Side-chain swaps in a nanobody against an Abi family protein

The target is an Abi family protein from Bacteroidota, possibly a single domain of it: MVTEDIKLILKNLIKSGILPKTMSTRKVVEYLNSKEYHRAKLYLPEFKELLGRRRIGADKNFEFDTLKVIEFEMELQGTISFPVN

The starting nanobody, numbered sequentially along its chain, is: QVQLQESGGGLVQAGGSLRLSCAASGRTSGIIVMGWFRQAPGKEREFVAAVDWSDGSTYYADSVKGRFTISRDNAKNTVFLQMNSLKPEDTAVYYCAGEVADEDDPDGYDYSYWGKGTQVTVSS

All structures and binding outcomes here are computed predictions, and none comes from an experiment.

Consider first D110L, in CDR3. The starting nanobody serves as the template, the best design so far, but it has no reliable placement on the target, so Asp110 has no known partners. The swap is predicted to hurt binding. The variant is just as unsettled, leaving no contacts to explain the loss.

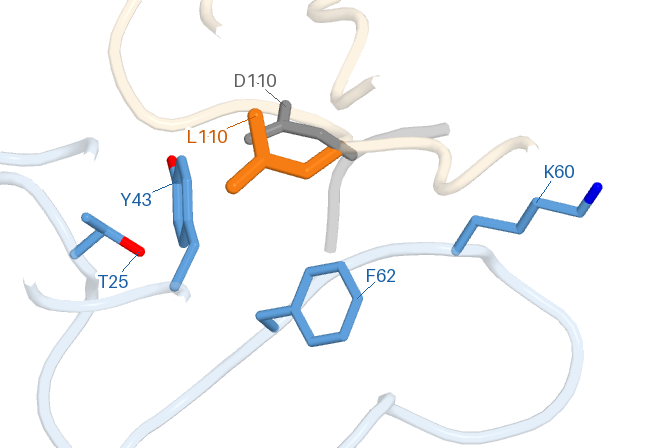
D110L near target Thr25, Tyr43, Lys60 and Phe62, with the old binder overlaid on the new pose, the old side chain gray, the new one orange and target residues blue. Throughout, dashed lines are the polar contacts of just the one model drawn; a bond that most other predictions lack is treated as absent in the text.

The next design combines I32F in CDR1 with G108E and Y109K in CDR3, none of which has defined contacts in the template. Against the template, it loses on predicted affinity. Its position also remains uncertain, and the three effects cannot be separated.

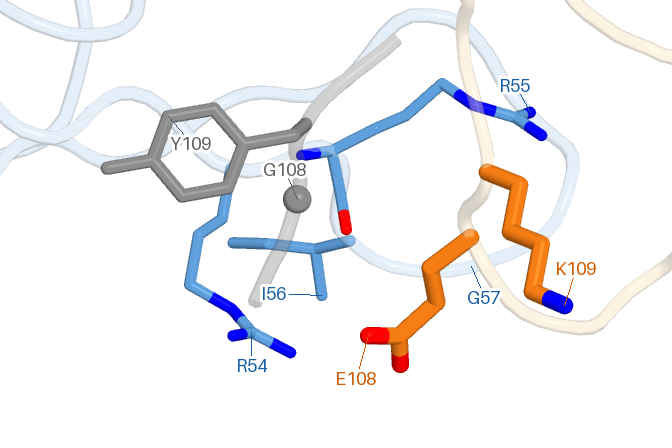
Y109K and G108E near target Arg54, Arg55, Ile56 and Gly57.

I32L replaces the still unplaced Ile32 with its isomer. The swap greatly strengthens the predicted interaction and becomes the template. The nanobody now takes a definite position, with Leu32 lying against target Arg39. Arginine has a hydrocarbon stem beneath its charged tip, and leucine, which branches farther from the backbone than isoleucine, may fit that stem better.

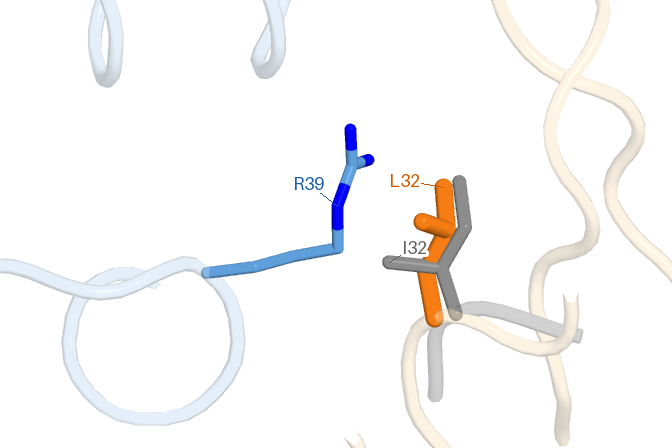
I32L beside target Arg39.

L32Q, G108E and Y109N come together. In the template, Leu32 meets target Arg39, the Gly108 backbone hydrogen-bonds to target Ser24, and Tyr109 rests against target Ser24, Ile56 and Asn61 while hydrogen-bonding to Glu63. Predicted recognition of the target is far poorer, and the defined pose disappears. Two nonpolar surfaces and a flexible glycine go at once, and any of these losses could be responsible.

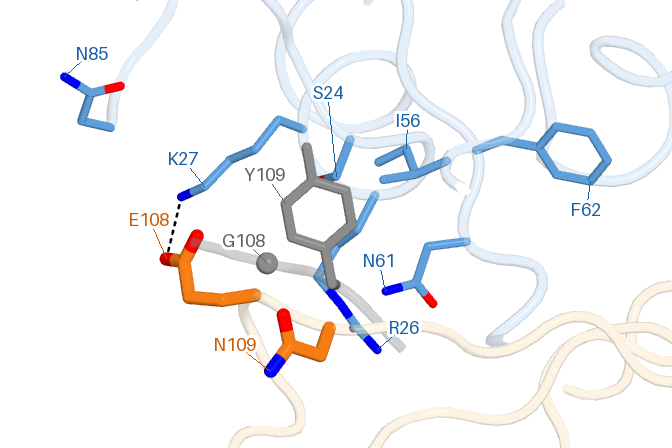
Y109N and G108E amid target Ser24, Arg26, Ile56 and Asn61.

Y111T shrinks a CDR3 residue that makes no persistent contact with the target. Relative to the template, predicted binding deteriorates sharply. The nanobody can no longer be placed with confidence. Lost contacts do not explain this, although the ring may support the loop in this particular template.

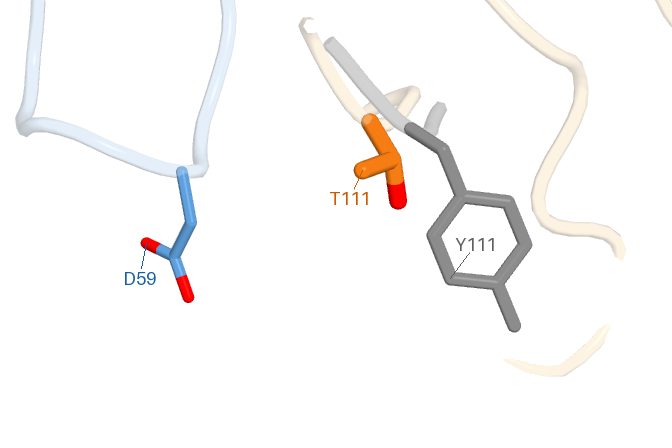
Y111T near target Asp59.

Now take A101E with D110E. Ala101 has no lasting partner, whereas Asp110 forms salt bridges with target Arg26 and Arg39 and a backbone hydrogen bond to Asn61. The pair is predicted to hurt binding badly, and no clear pose survives. Acids would seem to suit two arginines, but glutamate's extra carbon may misplace the charge at 110, or Glu101 may disturb the loop.

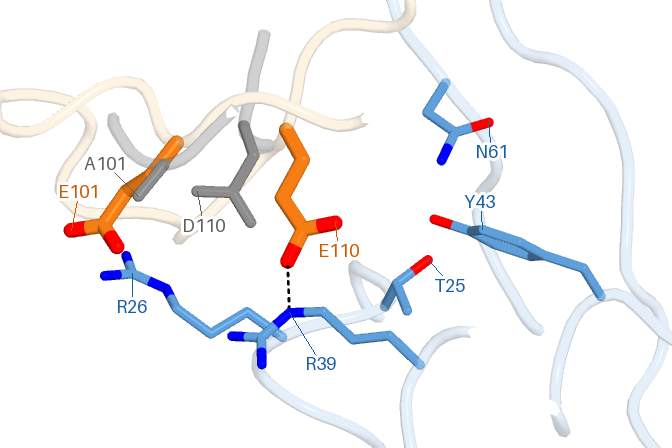
D110E and A101E near target Arg26, Arg39, Tyr43 and Asn61.

V51L in CDR2 and D102S in CDR3 alter residues that only graze target Ala40 and Arg26, respectively. This design loses heavily to the template on predicted affinity. Leu51 still only grazes Ala40. Ser102 gains a backbone hydrogen bond to Arg26 and binder Trp114 meets target Arg55, but binder Asp52 loses its hydrogen bond to the backbone of target Arg39. The new contacts may not repay that loss and the removal of a negative charge near Arg26.

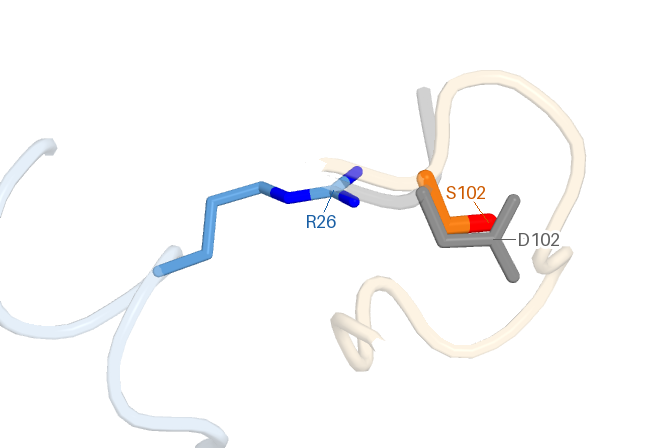
D102S beside target Arg26.

D102Y changes Asp102 alone, again starting from its light contact with target Arg26. The swap weakens the predicted interaction. Tyr102 makes no closer contact, and the nanobody shifts. Binder Tyr59 reaches target His38, but binder Phe47 leaves target Pro45, and binder Asp52 loses its hydrogen bonds to the backbone of target Arg39 and Ala40. Both replacements of Asp102 accompany losses at Asp52, suggesting that this peripheral acid helps keep the whole binder aligned.

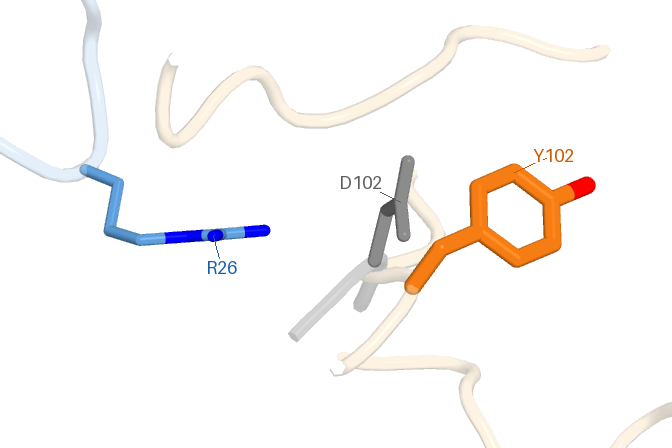
D102Y beside target Arg26.

L32F and E103L replace the leucine against target Arg39 and a glutamate that brushes target Arg26. Modelled recognition is much poorer than in the template, with no dependable placement. The phenyl ring may be too bulky, or an acid near Arg26 may be missed.

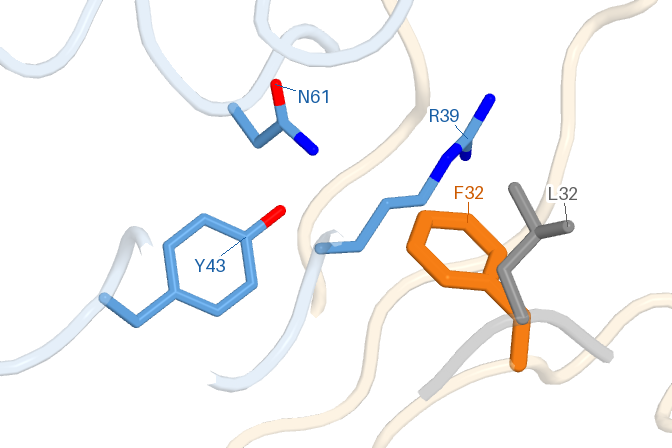
L32F near target Arg39, Tyr43 and Asn61.

L32D with D110E changes two partners of target Arg39: the leucine along it and the aspartate that bridges it and Arg26. Predicted binding falls far below the template's, and the pose is lost. Neither swap is isolated, but extra negative charge near an arginine is apparently no substitute for the right shape and reach.

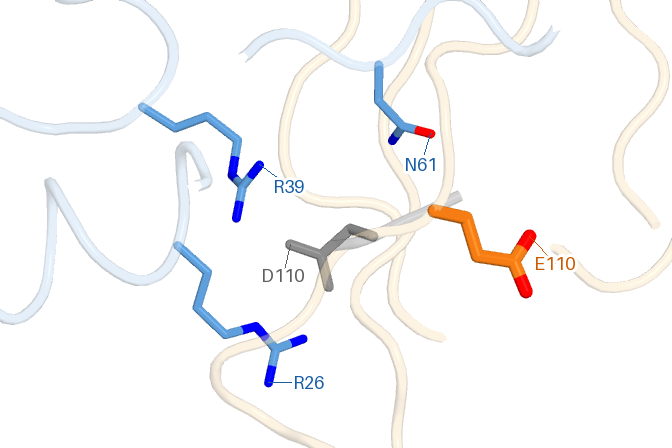
D110E overlaid on the template's pose, with target Arg26, Arg39 and Asn61.

Consider S54A with E99R. Ser54 in CDR2 skims target His38, while Glu99 in CDR3 forms a salt bridge with target Arg39 and both hydrogen-bonds to and lies against Tyr43. These swaps are expected to hurt binding severely, and the model finds no settled arrangement. Charge reversal is the likelier cause, since it puts an arginine where an acid paired with Arg39, though S54A may contribute.

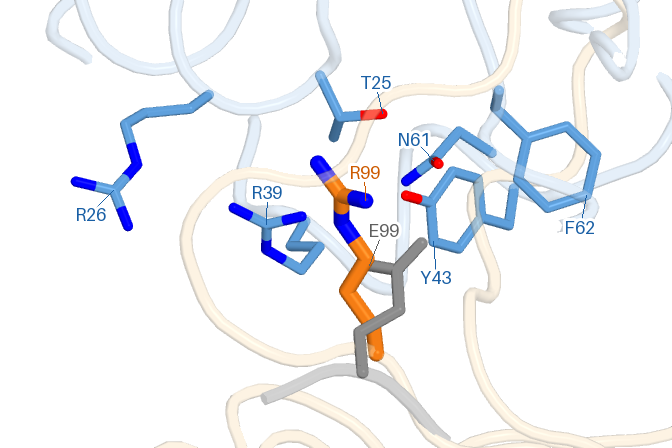
E99R overlaid on the template's pose, with target Arg26, Arg39, Tyr43 and Phe62.

A101R, Y109M and S112W all fall in CDR3. Ala101 has no regular contact, Tyr109 meets target Ser24, Ile56, Asn61 and Glu63, and Ser112 touches target Asn61. The design wins on predicted affinity, and all three swaps enter the template.

Trp112 lies against target Tyr43 and Phe62, hydrogen-bonds to Tyr43, and bonds through its backbone to Asn61. Met109 only brushes target Arg26 and Asn61, and Arg101 sits near the like charges of target Arg26 and Arg39. Elsewhere, binder Ala61 meets target Pro45, Glu99 rests on target Arg39, and the Pro106 backbone bonds to target Arg26, while binder Asp52 leaves target His38 and Gly108 loses its bond to target Ser24. The new aromatic contact is the most plausible benefit, but this design alone cannot assign credit.

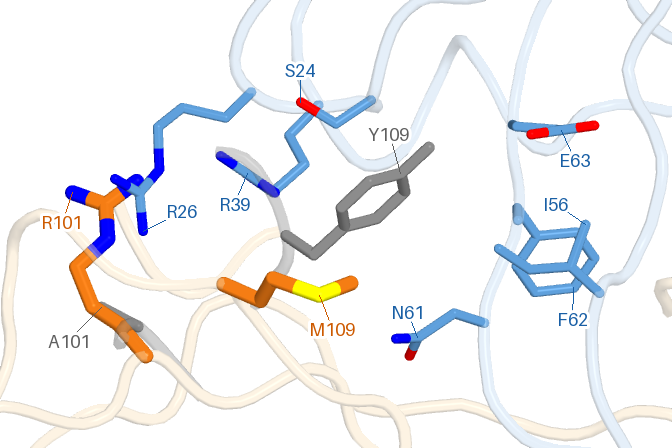
Y109M and A101R among target Ser24, Arg26, Arg39, Ile56, Asn61 and Glu63.

W112V puts a small branched side chain in place of the indole that meets target Tyr43 and Phe62. The swap greatly weakens the predicted interaction, and the binding position becomes uncertain. Valine can neither cover both rings nor hydrogen-bond through its side chain. Serine sufficed for a pose earlier, so the dependence on tryptophan may have arrived with Arg101 and Met109.

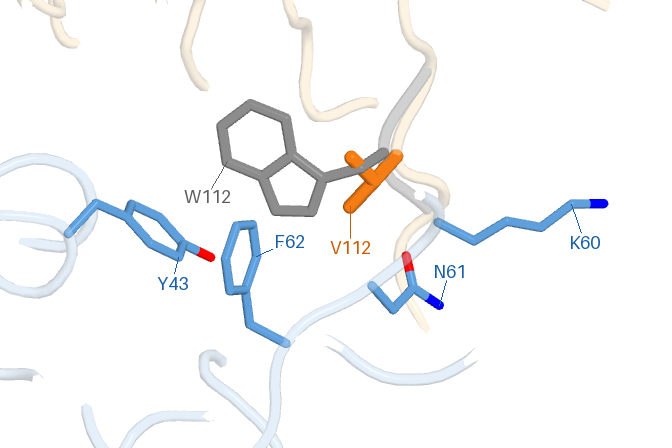
W112V overlaid on the template's pose, with target Tyr43, Lys60, Asn61 and Phe62.

V33P, G108N and Y111M follow. Val33 sits against target Arg39 and Ala40, the Gly108 backbone bonds to target Arg26, and Tyr111 lightly touches target Asn61. Computed recognition is far poorer, without a trustworthy pose. Proline restricts the backbone and replacing glycine removes freedom, so either CDR1 or CDR3 may be distorted.

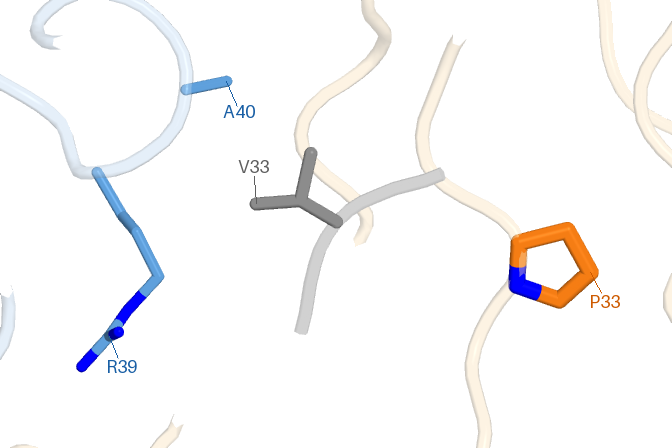
V33P overlaid on the template's pose, with target Arg39 and Ala40.

L32I, G108V and W112M change the contacts with target Arg39, Arg26 and the Tyr43–Phe62 pair, respectively. Predicted binding deteriorates steeply, and no firm placement remains. This agrees with the single swaps that favored leucine at 32 and tryptophan at 112, and suggests that hydrophobicity alone is not enough.

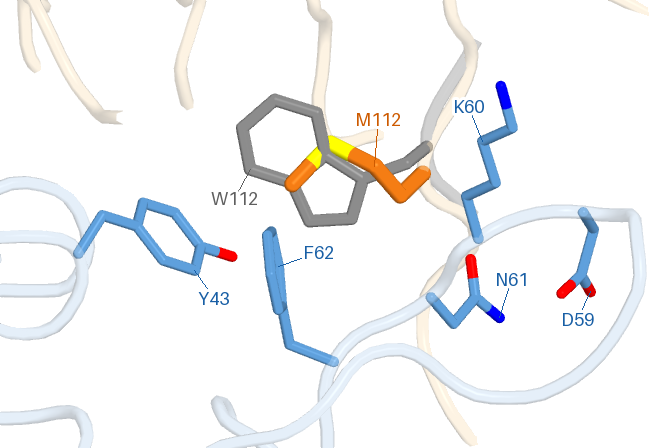
W112M near target Tyr43, Asp59, Lys60, Asn61 and Phe62.

Take S57N with E99N. Ser57 in CDR2 grazes target His38, and Glu99 engages target Arg39 and Tyr43. The pair is predicted to do great harm to binding, leaving the pose unresolved. Asparagine is shorter and neutral and cannot keep the salt bridge. Both replacements of Glu99 point to a need for the acid, although each comes with a second swap.

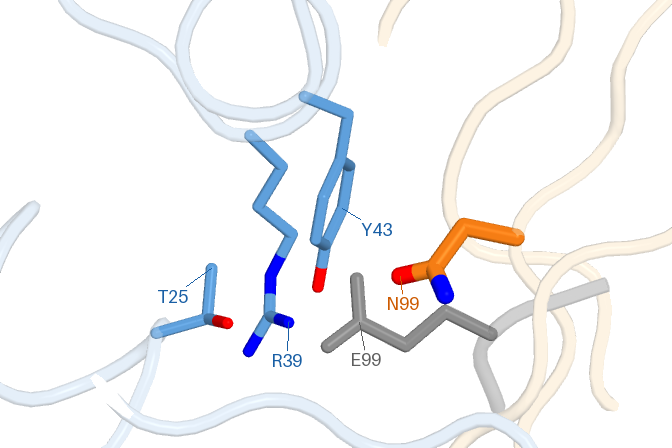
E99N near target Thr25, Arg39 and Tyr43.

Y59L, D107Y and Y111I form the next design. Tyr59 in CDR2 spans target Ala40, Lys41 and Leu44, while Asp107 and Tyr111 just reach target Arg26 and Asn61, respectively. The variant loses by a wide margin on predicted affinity and has no assured position. Leucine may cover too little of the surface beneath Tyr59, though the CDR3 swaps could also matter.

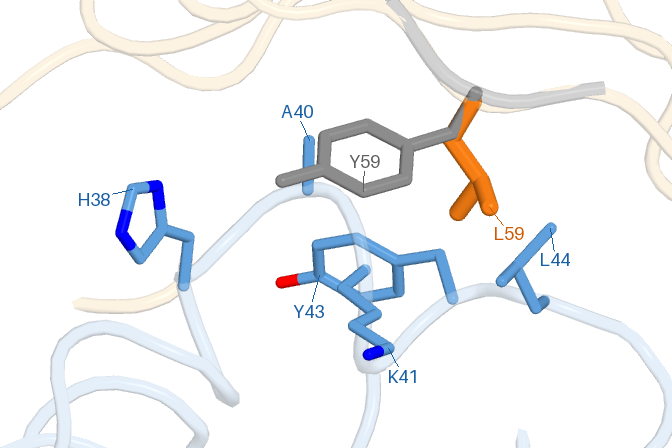
Y59L overlaid on the template's pose, with target His38, Ala40, Lys41, Tyr43 and Leu44.

L32I, V33G and G108R alter both CDR1 residues against target Arg39 and the glycine bonded to target Arg26. Together they greatly weaken the modelled interaction, and the pose becomes indeterminate. Gly33 has no side chain to offer and Arg108 may repel Arg26, but the return to Ile32 could be enough by itself.

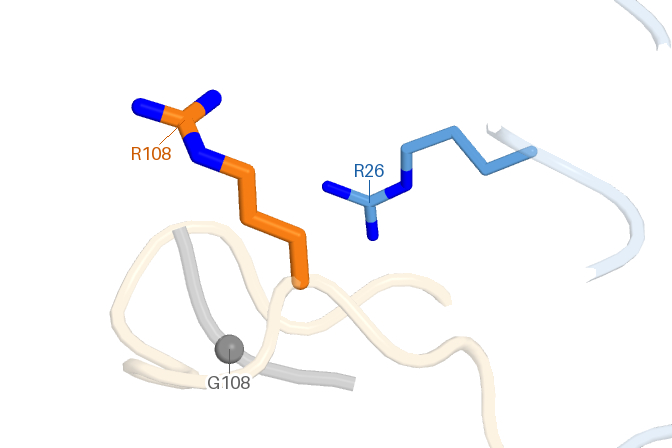
G108R near target Arg26.

S29D and Y111T replace a CDR1 serine with no stable contact and the tyrosine that brushes target Asn61. Predicted recognition improves over the template, and both swaps are kept. Asp29 remains without a steady partner, and Thr111 only skims target Lys60 and Asn61. Elsewhere, the backbones of binder Asp102 and Gly108 gain hydrogen bonds to target Arg26 and Ser24, respectively, and Met109 settles against target Ile56. Binder Pro106 loses its bond to Arg26, and Trp114 its bond to the backbone of target Asp59.

CDR3 appears to reseat itself, but the contacts do not show which swap is responsible. Y111T alone was strongly unfavorable in an earlier template, so its effect probably depends on the surrounding sequence, or Asp29 offsets it.

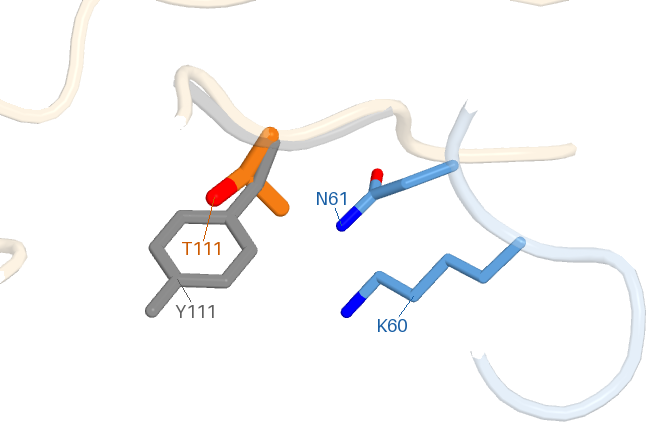
Y111T beside target Lys60 and Asn61.

This design is the best overall, with a confidently modelled interface and far better predicted binding than the start. It carries S29D, I32L, A101R, Y109M, Y111T and S112W: QVQLQESGGGLVQAGGSLRLSCAASGRTDGILVMGWFRQAPGKEREFVAAVDWSDGSTYYADSVKGRFTISRDNAKNTVFLQMNSLKPEDTAVYYCAGEVRDEDDPDGMDTWYWGKGTQVTVSS

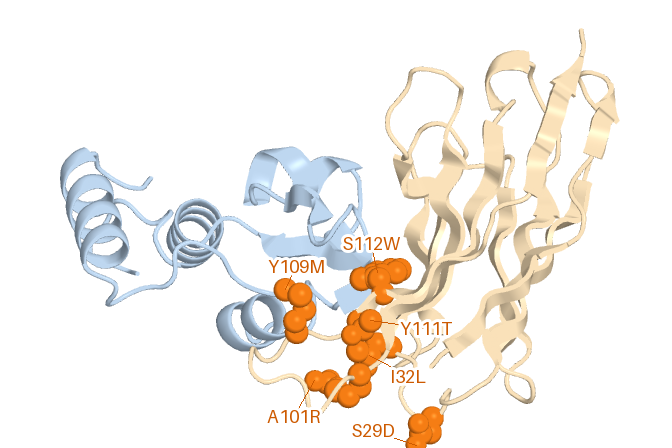
The final complex, with the target pale blue, the binder pale orange and side chains that differ from the start as orange spheres.

The predictions favor a binder that surrounds target Arg39 with both shape and charge. Leu32 and Val33 supply nonpolar contact, Glu99 forms a salt bridge, and Asp110 pairs with both Arg39 and Arg26. They also favor a large aromatic residue, Trp112, against target Tyr43 and Phe62. Single swaps support Leu32 and Trp112 most directly, while the case for Val33 and Glu99, and for aspartate over glutamate at 110, rests on combined swaps.

Around this center, binder Asp52 hydrogen-bonds to the backbone of target Arg39 and Ala40, Tyr59 covers target Ala40, Lys41 and Leu44, and Gly108 offers its backbone to target Ser24 and Arg26. The framework contributes too, with binder Phe37 and Trp114 on target Phe62, Phe47 on target Tyr43, Leu44 and Pro45, and Glu44 paired with target Lys48.

The predictions argue against shrinking Trp112, replacing Leu32 even with its isomer, or removing the acids near the two arginines, including the lightly engaged Asp102. Every design that replaces Gly108 also fares worse, though always with other swaps. Positive charge is not wholly excluded, since Arg101 is tolerated, and position 111 shows that a residue with little target contact must be judged within its own template.